# Recognizing a mixed polar and nonpolar site on a HAD family phosphatase

A surface that mixes oily and charged groups poses a chemical problem: a binder must cover the former without stranding the latter away from water. On this HAD family phosphatase from Lachnospiraceae, helices present V18, L19, Y21, H22, Y74, Y78, K81 and N82, while loops supply D15, P85, K87, P88, P185 and D186.

Target sequence: MVTAVLFDMDGLMFDTEVLHYHGWKMAGKRQGFELPHDLLMRVKGSAKNIGNAMLSEAVEGFNPEVAREEKTQYVLDYIDKNGVPVKPGLEKLLQFLNERKIKCAVASSTKEELVKKFLEMTNLTKYFDTLVCGDRVTHGKPAPDIFLEAARMVGEDPTNCIVLEDSINGIQAGHAAGCHVIMVPDQIPATDELRAMTDRVIGRLDDLIDIFDEI

Starting minibinder, 63 residues: QNIESQLSPKDRRAYRRLRRLAEDGQTEAAIAYAQELMRKAEQGKYGDALTIAAHLLKQQLPQ

Predicted starting complex, target first:
Amino acid sequence: MVTAVLFDMDGLMFDTEVLHYHGWKMAGKRQGFELPHDLLMRVKGSAKNIGNAMLSEAVEGFNPEVAREEKTQYVLDYIDKNGVPVKPGLEKLLQFLNERKIKCAVASSTKEELVKKFLEMTNLTKYFDTLVCGDRVTHGKPAPDIFLEAARMVGEDPTNCIVLEDSINGIQAGHAAGCHVIMVPDQIPATDELRAMTDRVIGRLDDLIDIFDEI
Amino acid sequence: QNIESQLSPKDRRAYRRLRRLAEDGQTEAAIAYAQELMRKAEQGKYGDALTIAAHLLKQQLPQ
Repeated sequence: MVTAVLFDMDGLMFDTEVLHYHGWKMAGKRQGFELPHDLLMRVKGSAKNIGNAMLSEAVEGFNPEVAREEKTQYVLDYIDKNGVPVKPGLEKLLQFLNERKIKCAVASSTKEELVKKFLEMTNLTKYFDTLVCGDRVTHGKPAPDIFLEAARMVGEDPTNCIVLEDSINGIQAGHAAGCHVIMVPDQIPATDELRAMTDRVIGRLDDLIDIFDEI
Repeated sequence: QNIESQLSPKDRRAYRRLRRLAEDGQTEAAIAYAQELMRKAEQGKYGDALTIAAHLLKQQLPQ
């Protein structure tokens, strides 16, 4: 029986992966590089150190630390002007889970300050029992640590938790944690490899309401 | 701030066309046009702000 739902943030709760993507492209161009689309898709959802290592290995001479700062500022500048774009069906799902007394946590590779900012700007903080951010765990995604910690903090067994994710690294992390993984595609399609690590693939967050009792 | 005001004049015209299709209930045409704008932006025809705006509008359409 499902007792908790563990939410990734970027590309899952908020339509912000498009912002990160363009931020990375801008930062790459500032250093004289055209960062490949497929590389950025592989980096998506990973811990900072893991993502930076992937970028350094793939693009000789690229400085991922400087680029990440510039990319993050690009995203912040956008949301300060335009607000945080919320994925369809998020609040409807959160209301359903709250009514069913299901624990909810955010589990994001993004640092806590940014996670809190987005939740406050969208008035969604009240729905979450805890936040587990990238700066709180020893081994970030694709390691399972962030989802294991989220389950522990809400007091639930990982095998009774749903992980909602859109990224390769996040799906791998949820699968490794022994959670029920449900993919909600954003920029990465549901390949056969990803489907093999998931219980279901759904198109919108609130589609989970219809299948919740089947998980 | 208004997303439209952040666009160049050329990109703004494209966005207004997309928005009119969506407002008129031409959902399939709006989706197709948003995808066309994003594809052409990859070719350098449009700026990042239009690509983001078209993506976000498309994501709110039915289906």

All structures here, and all gains, losses and ties, are computed rather than measured. Each mutant is made from and compared with the baseline, the best design so far. Edited positions belong to the binder, and the residues they touch belong to the target.

## 1. D48T+L56P+Q59R

In the binder's helix 4, D48 rests against the target's H22, L56 covers D15 and P85, and Q59 grazes D15, K87 and P88. The mutant is predicted to bind far worse, and no reliable complex emerges. Proline may disrupt the helix, although the edits cannot be separated.

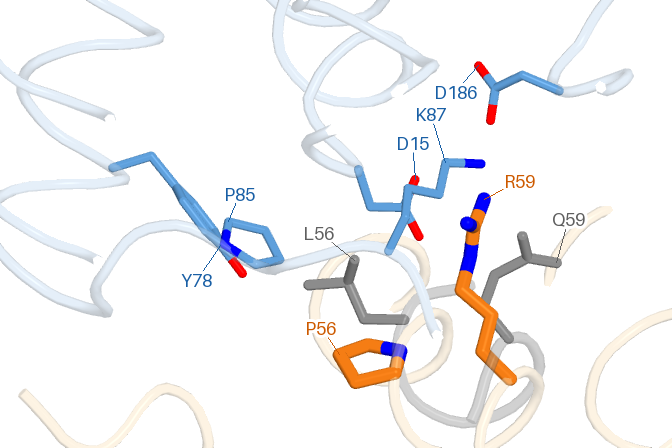
Q59R and L56P, overlaid on the baseline pose near D15, P85, K87 and D186, with old side chains gray, new ones orange and target residues blue. The close-ups each come from a single predicted structure, whose polar contacts are dashed; the text follows the consensus of the predictions, so the two can differ.

## 2. D48P+I52L+Q59N

Between D48 on H22 and the lightly engaged Q59, I52 nestles among the target's V18, L19, H22 and Y78. Predicted binding is much weaker, with the binder's placement uncertain. Another helical proline is suspect, as is the altered branching at 52.

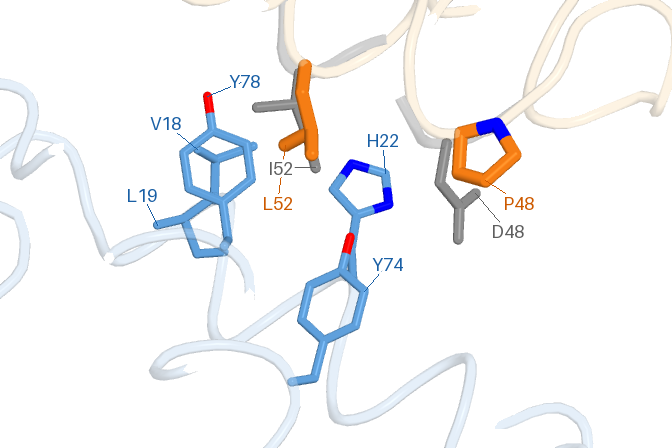
I52L and D48P with the target's V18, L19, H22 and Y78.

## 3. D24N+T51H+Q60H

D24, in helix 2, has no lasting contact. In helix 4, T51 leans on H22 and Q60 skims V86 and P88. Predicted affinity increases, and this mutant becomes the baseline.

H51 adds a hydrogen bond to its packing on H22, H60 settles against P88, and N24 stays unengaged. The binder's unedited E42 now packs against and hydrogen-bonds to the target's Y21. Histidine's polar ring plausibly suits H22, but no edit earns sole credit.

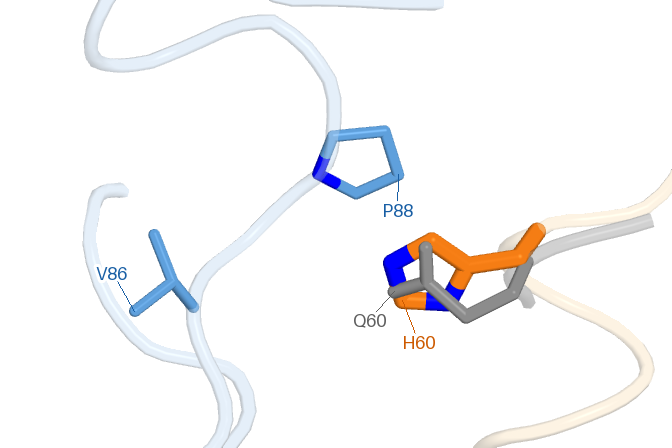
Q60H beside the target's V86 and P88.

## 4. D48Y+I52M+Q59E

D48 now hydrogen-bonds to H22 as well as packing there, I52 fills the V18, L19, H22 and Y78 patch, and Q59 lies at the fringe of D15 and D186. The combination is predicted to be severely damaging, leaving no trustworthy pose. Tyrosine may crowd the interface, and glutamate may repel the target's aspartates.

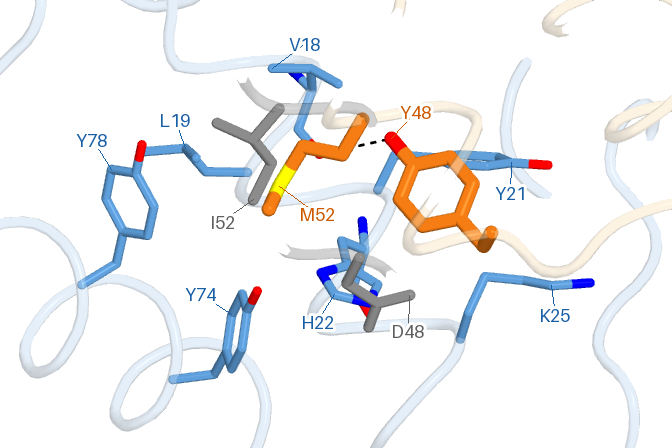
I52M and D48Y near the target's V18, L19, H22, Y74 and Y78.

## 5. Y15F+K45E+H60Q

The binder's Y15 in helix 2 and K45 in a loop lack steady partners, while H60 lies against P88. The edits are predicted to be tolerated, with essentially no change, and the baseline stays. F15 and E45 remain unengaged, and Q60 only brushes V86 and P88, suggesting that the histidine's packing is dispensable.

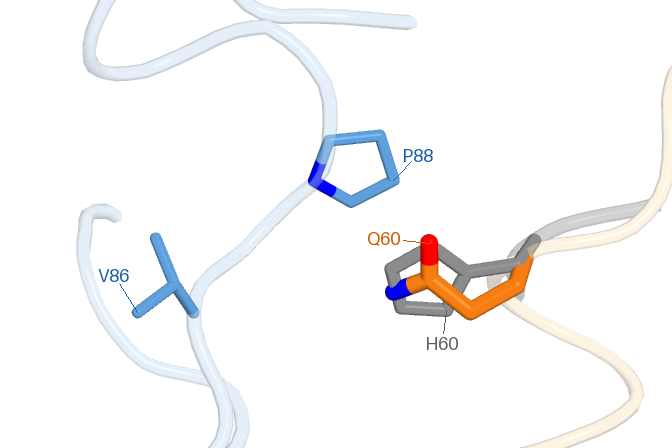
H60Q beside the target's V86 and P88.

## 6. Q6L+E42I+L56F

Q6, in helix 1, touches K81 and hydrogen-bonds to N82. E42, in helix 3, bonds to Y21, and L56 covers D15 and P85. Predicted affinity decreases sharply.

L6 loses its partners, I42 shifts to the target's H37, and F56 additionally reaches V18, which the binder's I52 loses. The binder's H51 gains V18 and Y21, and its Q63 meets R204. This extra packing apparently cannot offset the lost hydrogen bonds and disturbed fit.

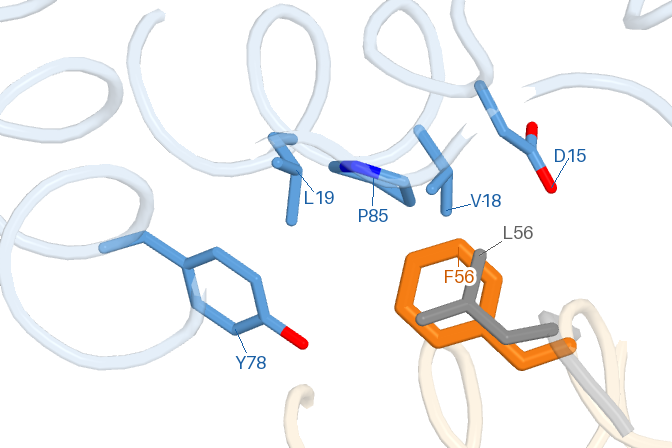
L56F among the target's D15, V18, L19, Y78 and P85.

## 7. E42P+D48T+L56I

E42 and D48 hydrogen-bond to Y21 and H22 respectively, and L56 sits on D15 and P85. These edits are predicted to impair binding greatly, and the model finds no convincing arrangement. Proline cannot reproduce glutamate's bond, and both threonine and isoleucine branch close to the backbone, which helices generally disfavor.

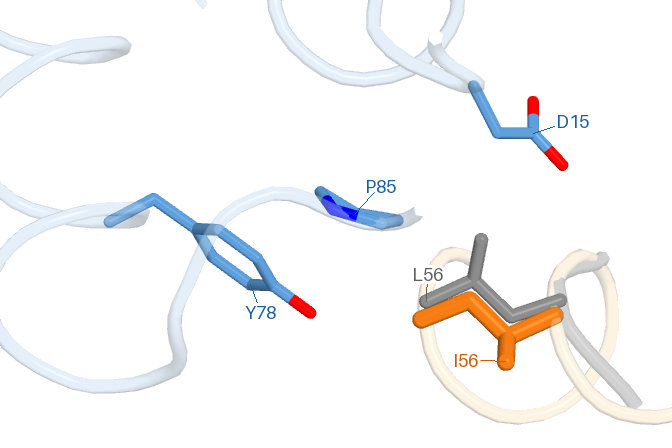
L56I, overlaid on the baseline pose by the target's D15, Y78 and P85.

## 8. Q6D+E42A+I52L

Q6 bonds to N82 and E42 to Y21, while I52 occupies the patch around V18 and L19. The mutant is predicted to bind much worse and has no dependable pose. Shortening both polar side chains could put their partners out of reach, so leucine need not be the cause.

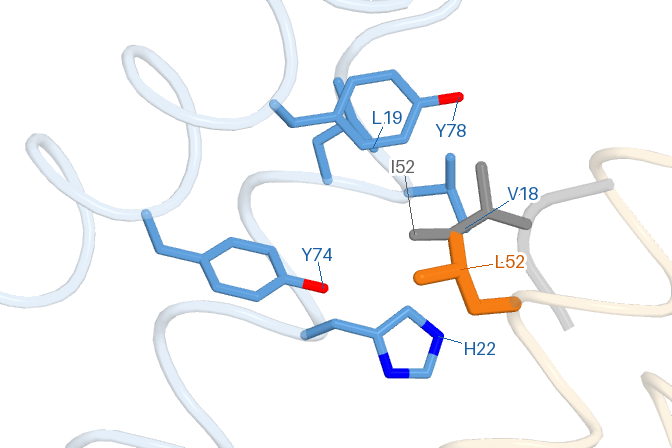
I52L with the target's V18, L19, H22 and Y78.

## 9. N2R+A49L+Q59R

N2 in helix 1 and A49 in helix 4 have no regular partners, and Q59 just reaches D15, K87, P88 and D186. The set is predicted to be advantageous and is carried forward.

R59 forms salt bridges with D15 and D186 and packs against P88 and K87, despite the latter's positive charge. R2 hydrogen-bonds to the backbone of K81, while L49 and the binder's unedited I3 meet Y78. Arginine's reach and charge appear well matched to the acidic loops, though all the edits may contribute. Q59R also appears in mutant 1, where its companions may mask a benefit.

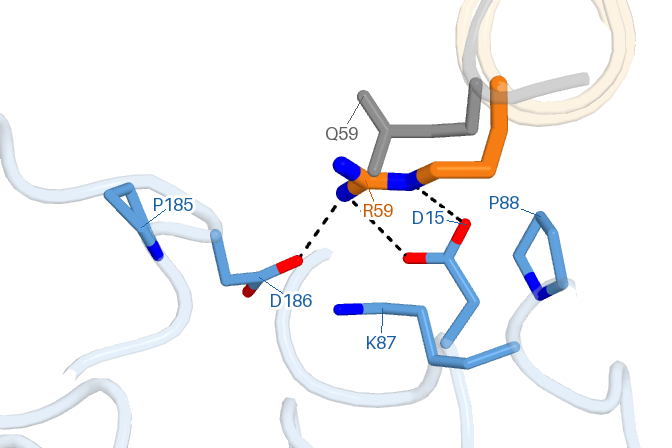
Q59R near the target's D15, K87, P88 and D186.

## 10. I3S+D48L+R59D

I3 touches Y78 and makes a backbone hydrogen bond to N82, D48 rests on H22, and R59 bridges D15 and D186. Predicted binding is far weaker, with no well-defined complex. Reversing the charge at 59 likely turns attraction into repulsion, alongside polarity changes at 3 and 48.

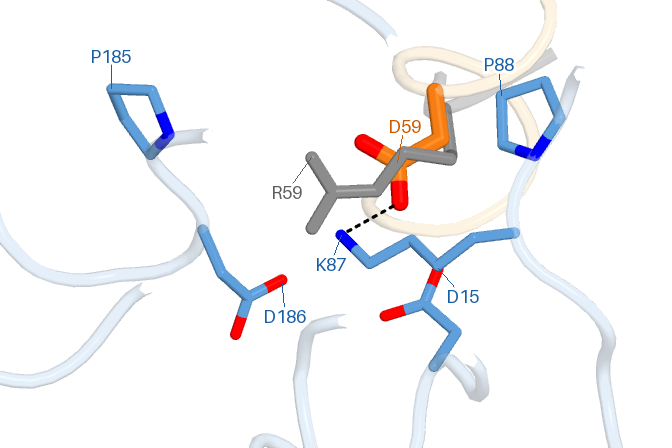
R59D near the target's D15, K87, P88 and D186.

## 11. E42Y+I52L+R59A

E42 engages Y21, I52 the nonpolar patch, and R59 the pair of aspartates. Predicted affinity decreases steeply, and the docking is unresolved. Alanine cannot form salt bridges, which may suffice to explain it. I52L again accompanies a large loss, but is never tested alone.

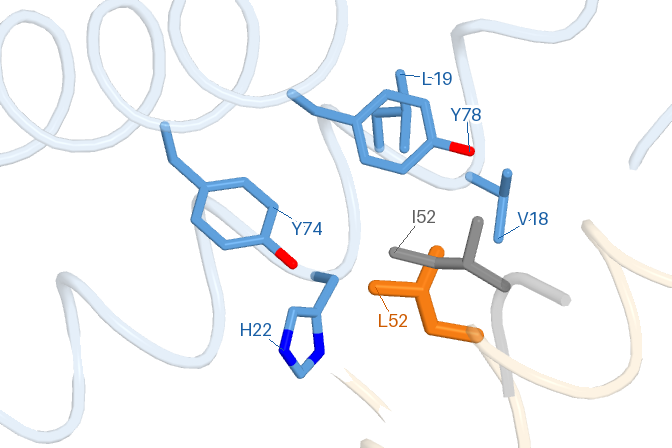
I52L amid the target's V18, L19, H22 and Y78.

## 12. I52M+L56A+H60R

Along one face of helix 4, I52 contacts V18, L19, H22 and Y78, L56 contacts D15 and P85, and H60 contacts P88. The changes are predicted to be highly damaging, and no credible pose remains. Flexible methionine beside a small alanine may leave the center poorly filled.

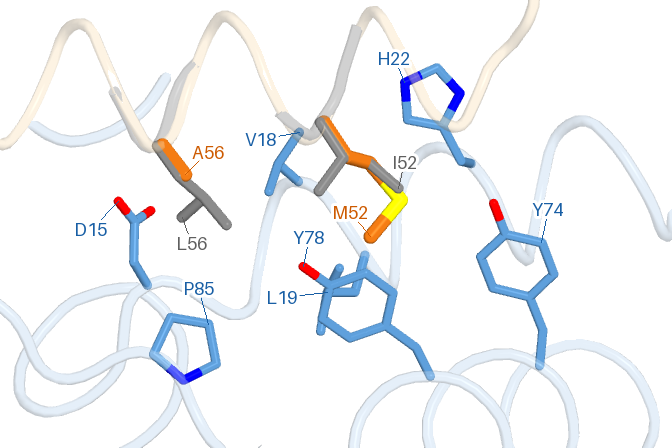
I52M and L56A, overlaid on the baseline pose by the target's D15, V18, L19, H22, Y78 and P85.

## 13. R2E+H55L+H60V

R2 bonds to the backbone of K81, and H60 touches P88. H55, in helix 4, packs on V18 and D15 and hydrogen-bonds to the latter. This mutant is predicted to bind far worse.

L55 keeps only V18, E2 scarcely reaches K81 and N82, and V60 disengages. The binder's E42 also loses its bond to Y21. Leucine covers nonpolar surface but cannot donate a hydrogen bond to D15, a likely part of the cost.

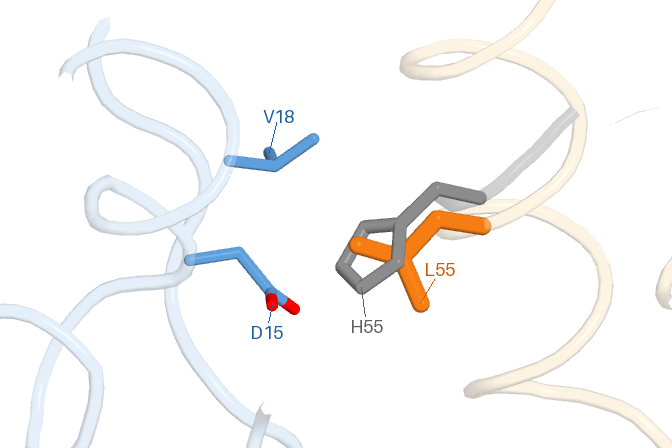
H55L with the target's D15 and V18.

## 14. N24D+L49K+H60Q

N24 has no steady partner, L49 lies against Y78, and H60 against P88. The edits are predicted to improve binding, giving a new baseline in which 24 and 60 revert to their starting residues.

Neither D24 nor Q60 holds a contact, K49 sits near the target's similarly charged K81, and the binder's I3 loses its packing on Y78. These contacts do not explain the gain.

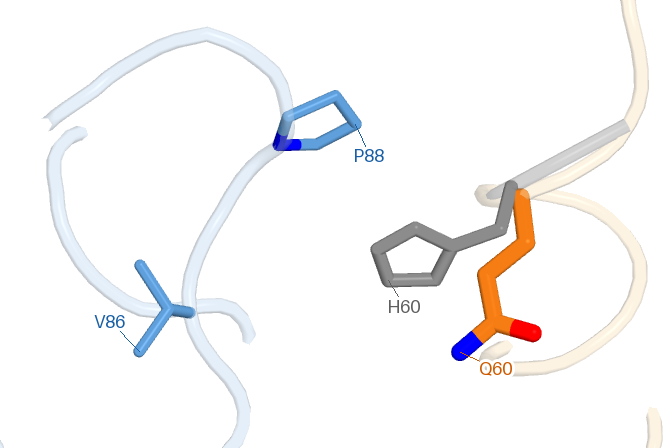
H60Q next to the target's V86 and P88.

## 15. E42D+I52E+L56F

E42 bonds to Y21, I52 sits among V18, L19, H22 and Y78, and L56 covers D15 and P85. Predicted binding is much weaker.

The shorter D42 loses Y21. E52 hydrogen-bonds to H22 and Y74 and still touches L19, but gives up V18 and Y78, which F56 now reaches along with L19. The binder's D48 and H51 lose their bonds to Y74 and H22, and R59 no longer packs on K87. Burying a carboxylate here probably costs more than its new bonds return.

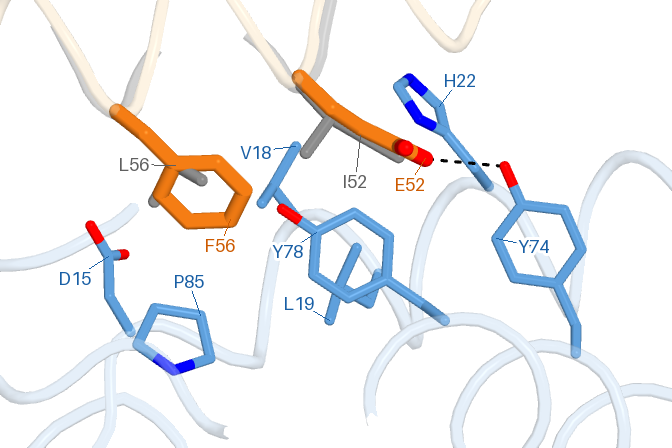
I52E and L56F among the target's D15, V18, L19, H22, Y74, Y78 and P85.

## 16. I3L+D48E+H55R

I3 grazes Y78 and N82. D48 packs on H22 and Y74 and hydrogen-bonds to the tyrosine, while H55 bonds to D15 beside V18. The mutant is predicted to bind far worse, with no secure placement. Glutamate and arginine can both hydrogen-bond but may be too long here.

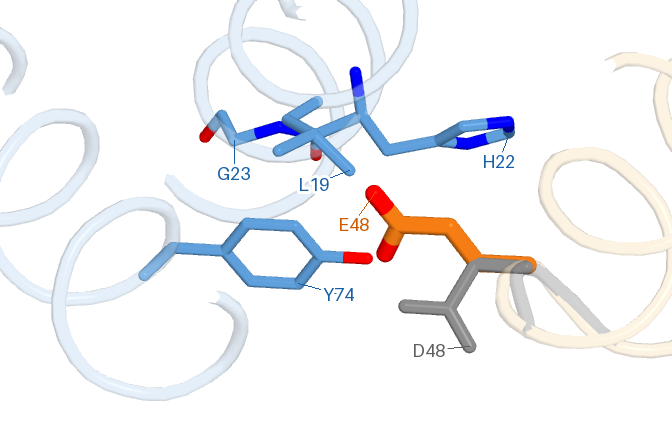
D48E, overlaid on the baseline pose by the target's L19, H22, G23 and Y74.

## 17. E42W+H55Y+R59Y

E42 bonds to Y21, H55 to D15, and R59 pairs with D15 and D186. Predicted affinity decreases greatly, and the complex is left undefined. The bulky aromatic rings sacrifice charge pairing and may crowd the surface.

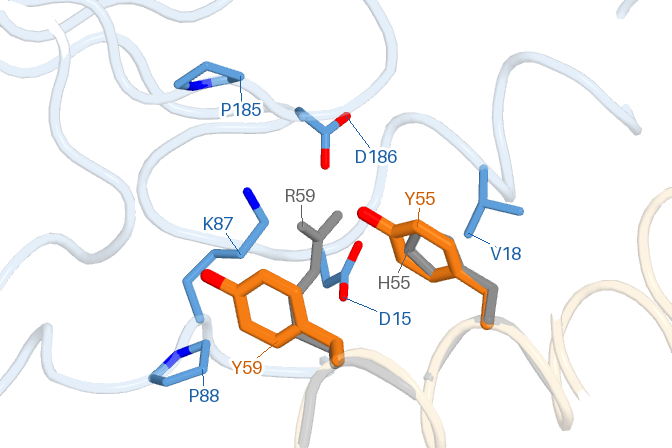
R59Y and H55Y near the target's D15, V18, K87, P88 and D186.

## What the target wants

The best design is mutant 14, which differs from the start by N2R+A49K+T51H+Q59R. It is predicted to bind far better than the start, with a confidently modelled interface.

Final sequence: QRIESQLSPKDRRAYRRLRRLAEDGQTEAAIAYAQELMRKAEQGKYGDKLHIAAHLLKRQLPQ

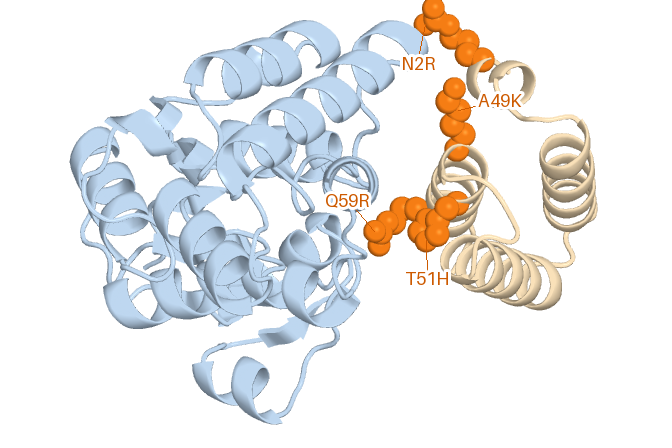
The final complex, with the target pale blue, the binder pale orange and side chains that differ from the start as orange spheres.

The predictions favor a helix 4 with a compact aliphatic center: I52 on the target's V18, L19, H22 and Y78, and L56 on D15 and P85. Around it they favor polar groups of the proper length: a short carboxylate at 48 for Y74, histidines at 51 and 55 for H22 and D15, and arginine at 59 for D15 and D186. From the other helices, the binder's E42, Q6 and R2 hydrogen-bond to Y21, N82 and the K81 backbone. Positions 24 and 60 appear more forgiving, and the preference for lysine at 49 is unexplained.

Because the edits come in groups, each preference is an inference. Still, every mutant altering 42, 48, 52, 55 or 56 is predicted to bind far worse, even when the substitution looks conservative. The predictions argue against helical prolines, buried charge at 52, acids at 59, and trading fitted hydrogen bonds for nonpolar bulk.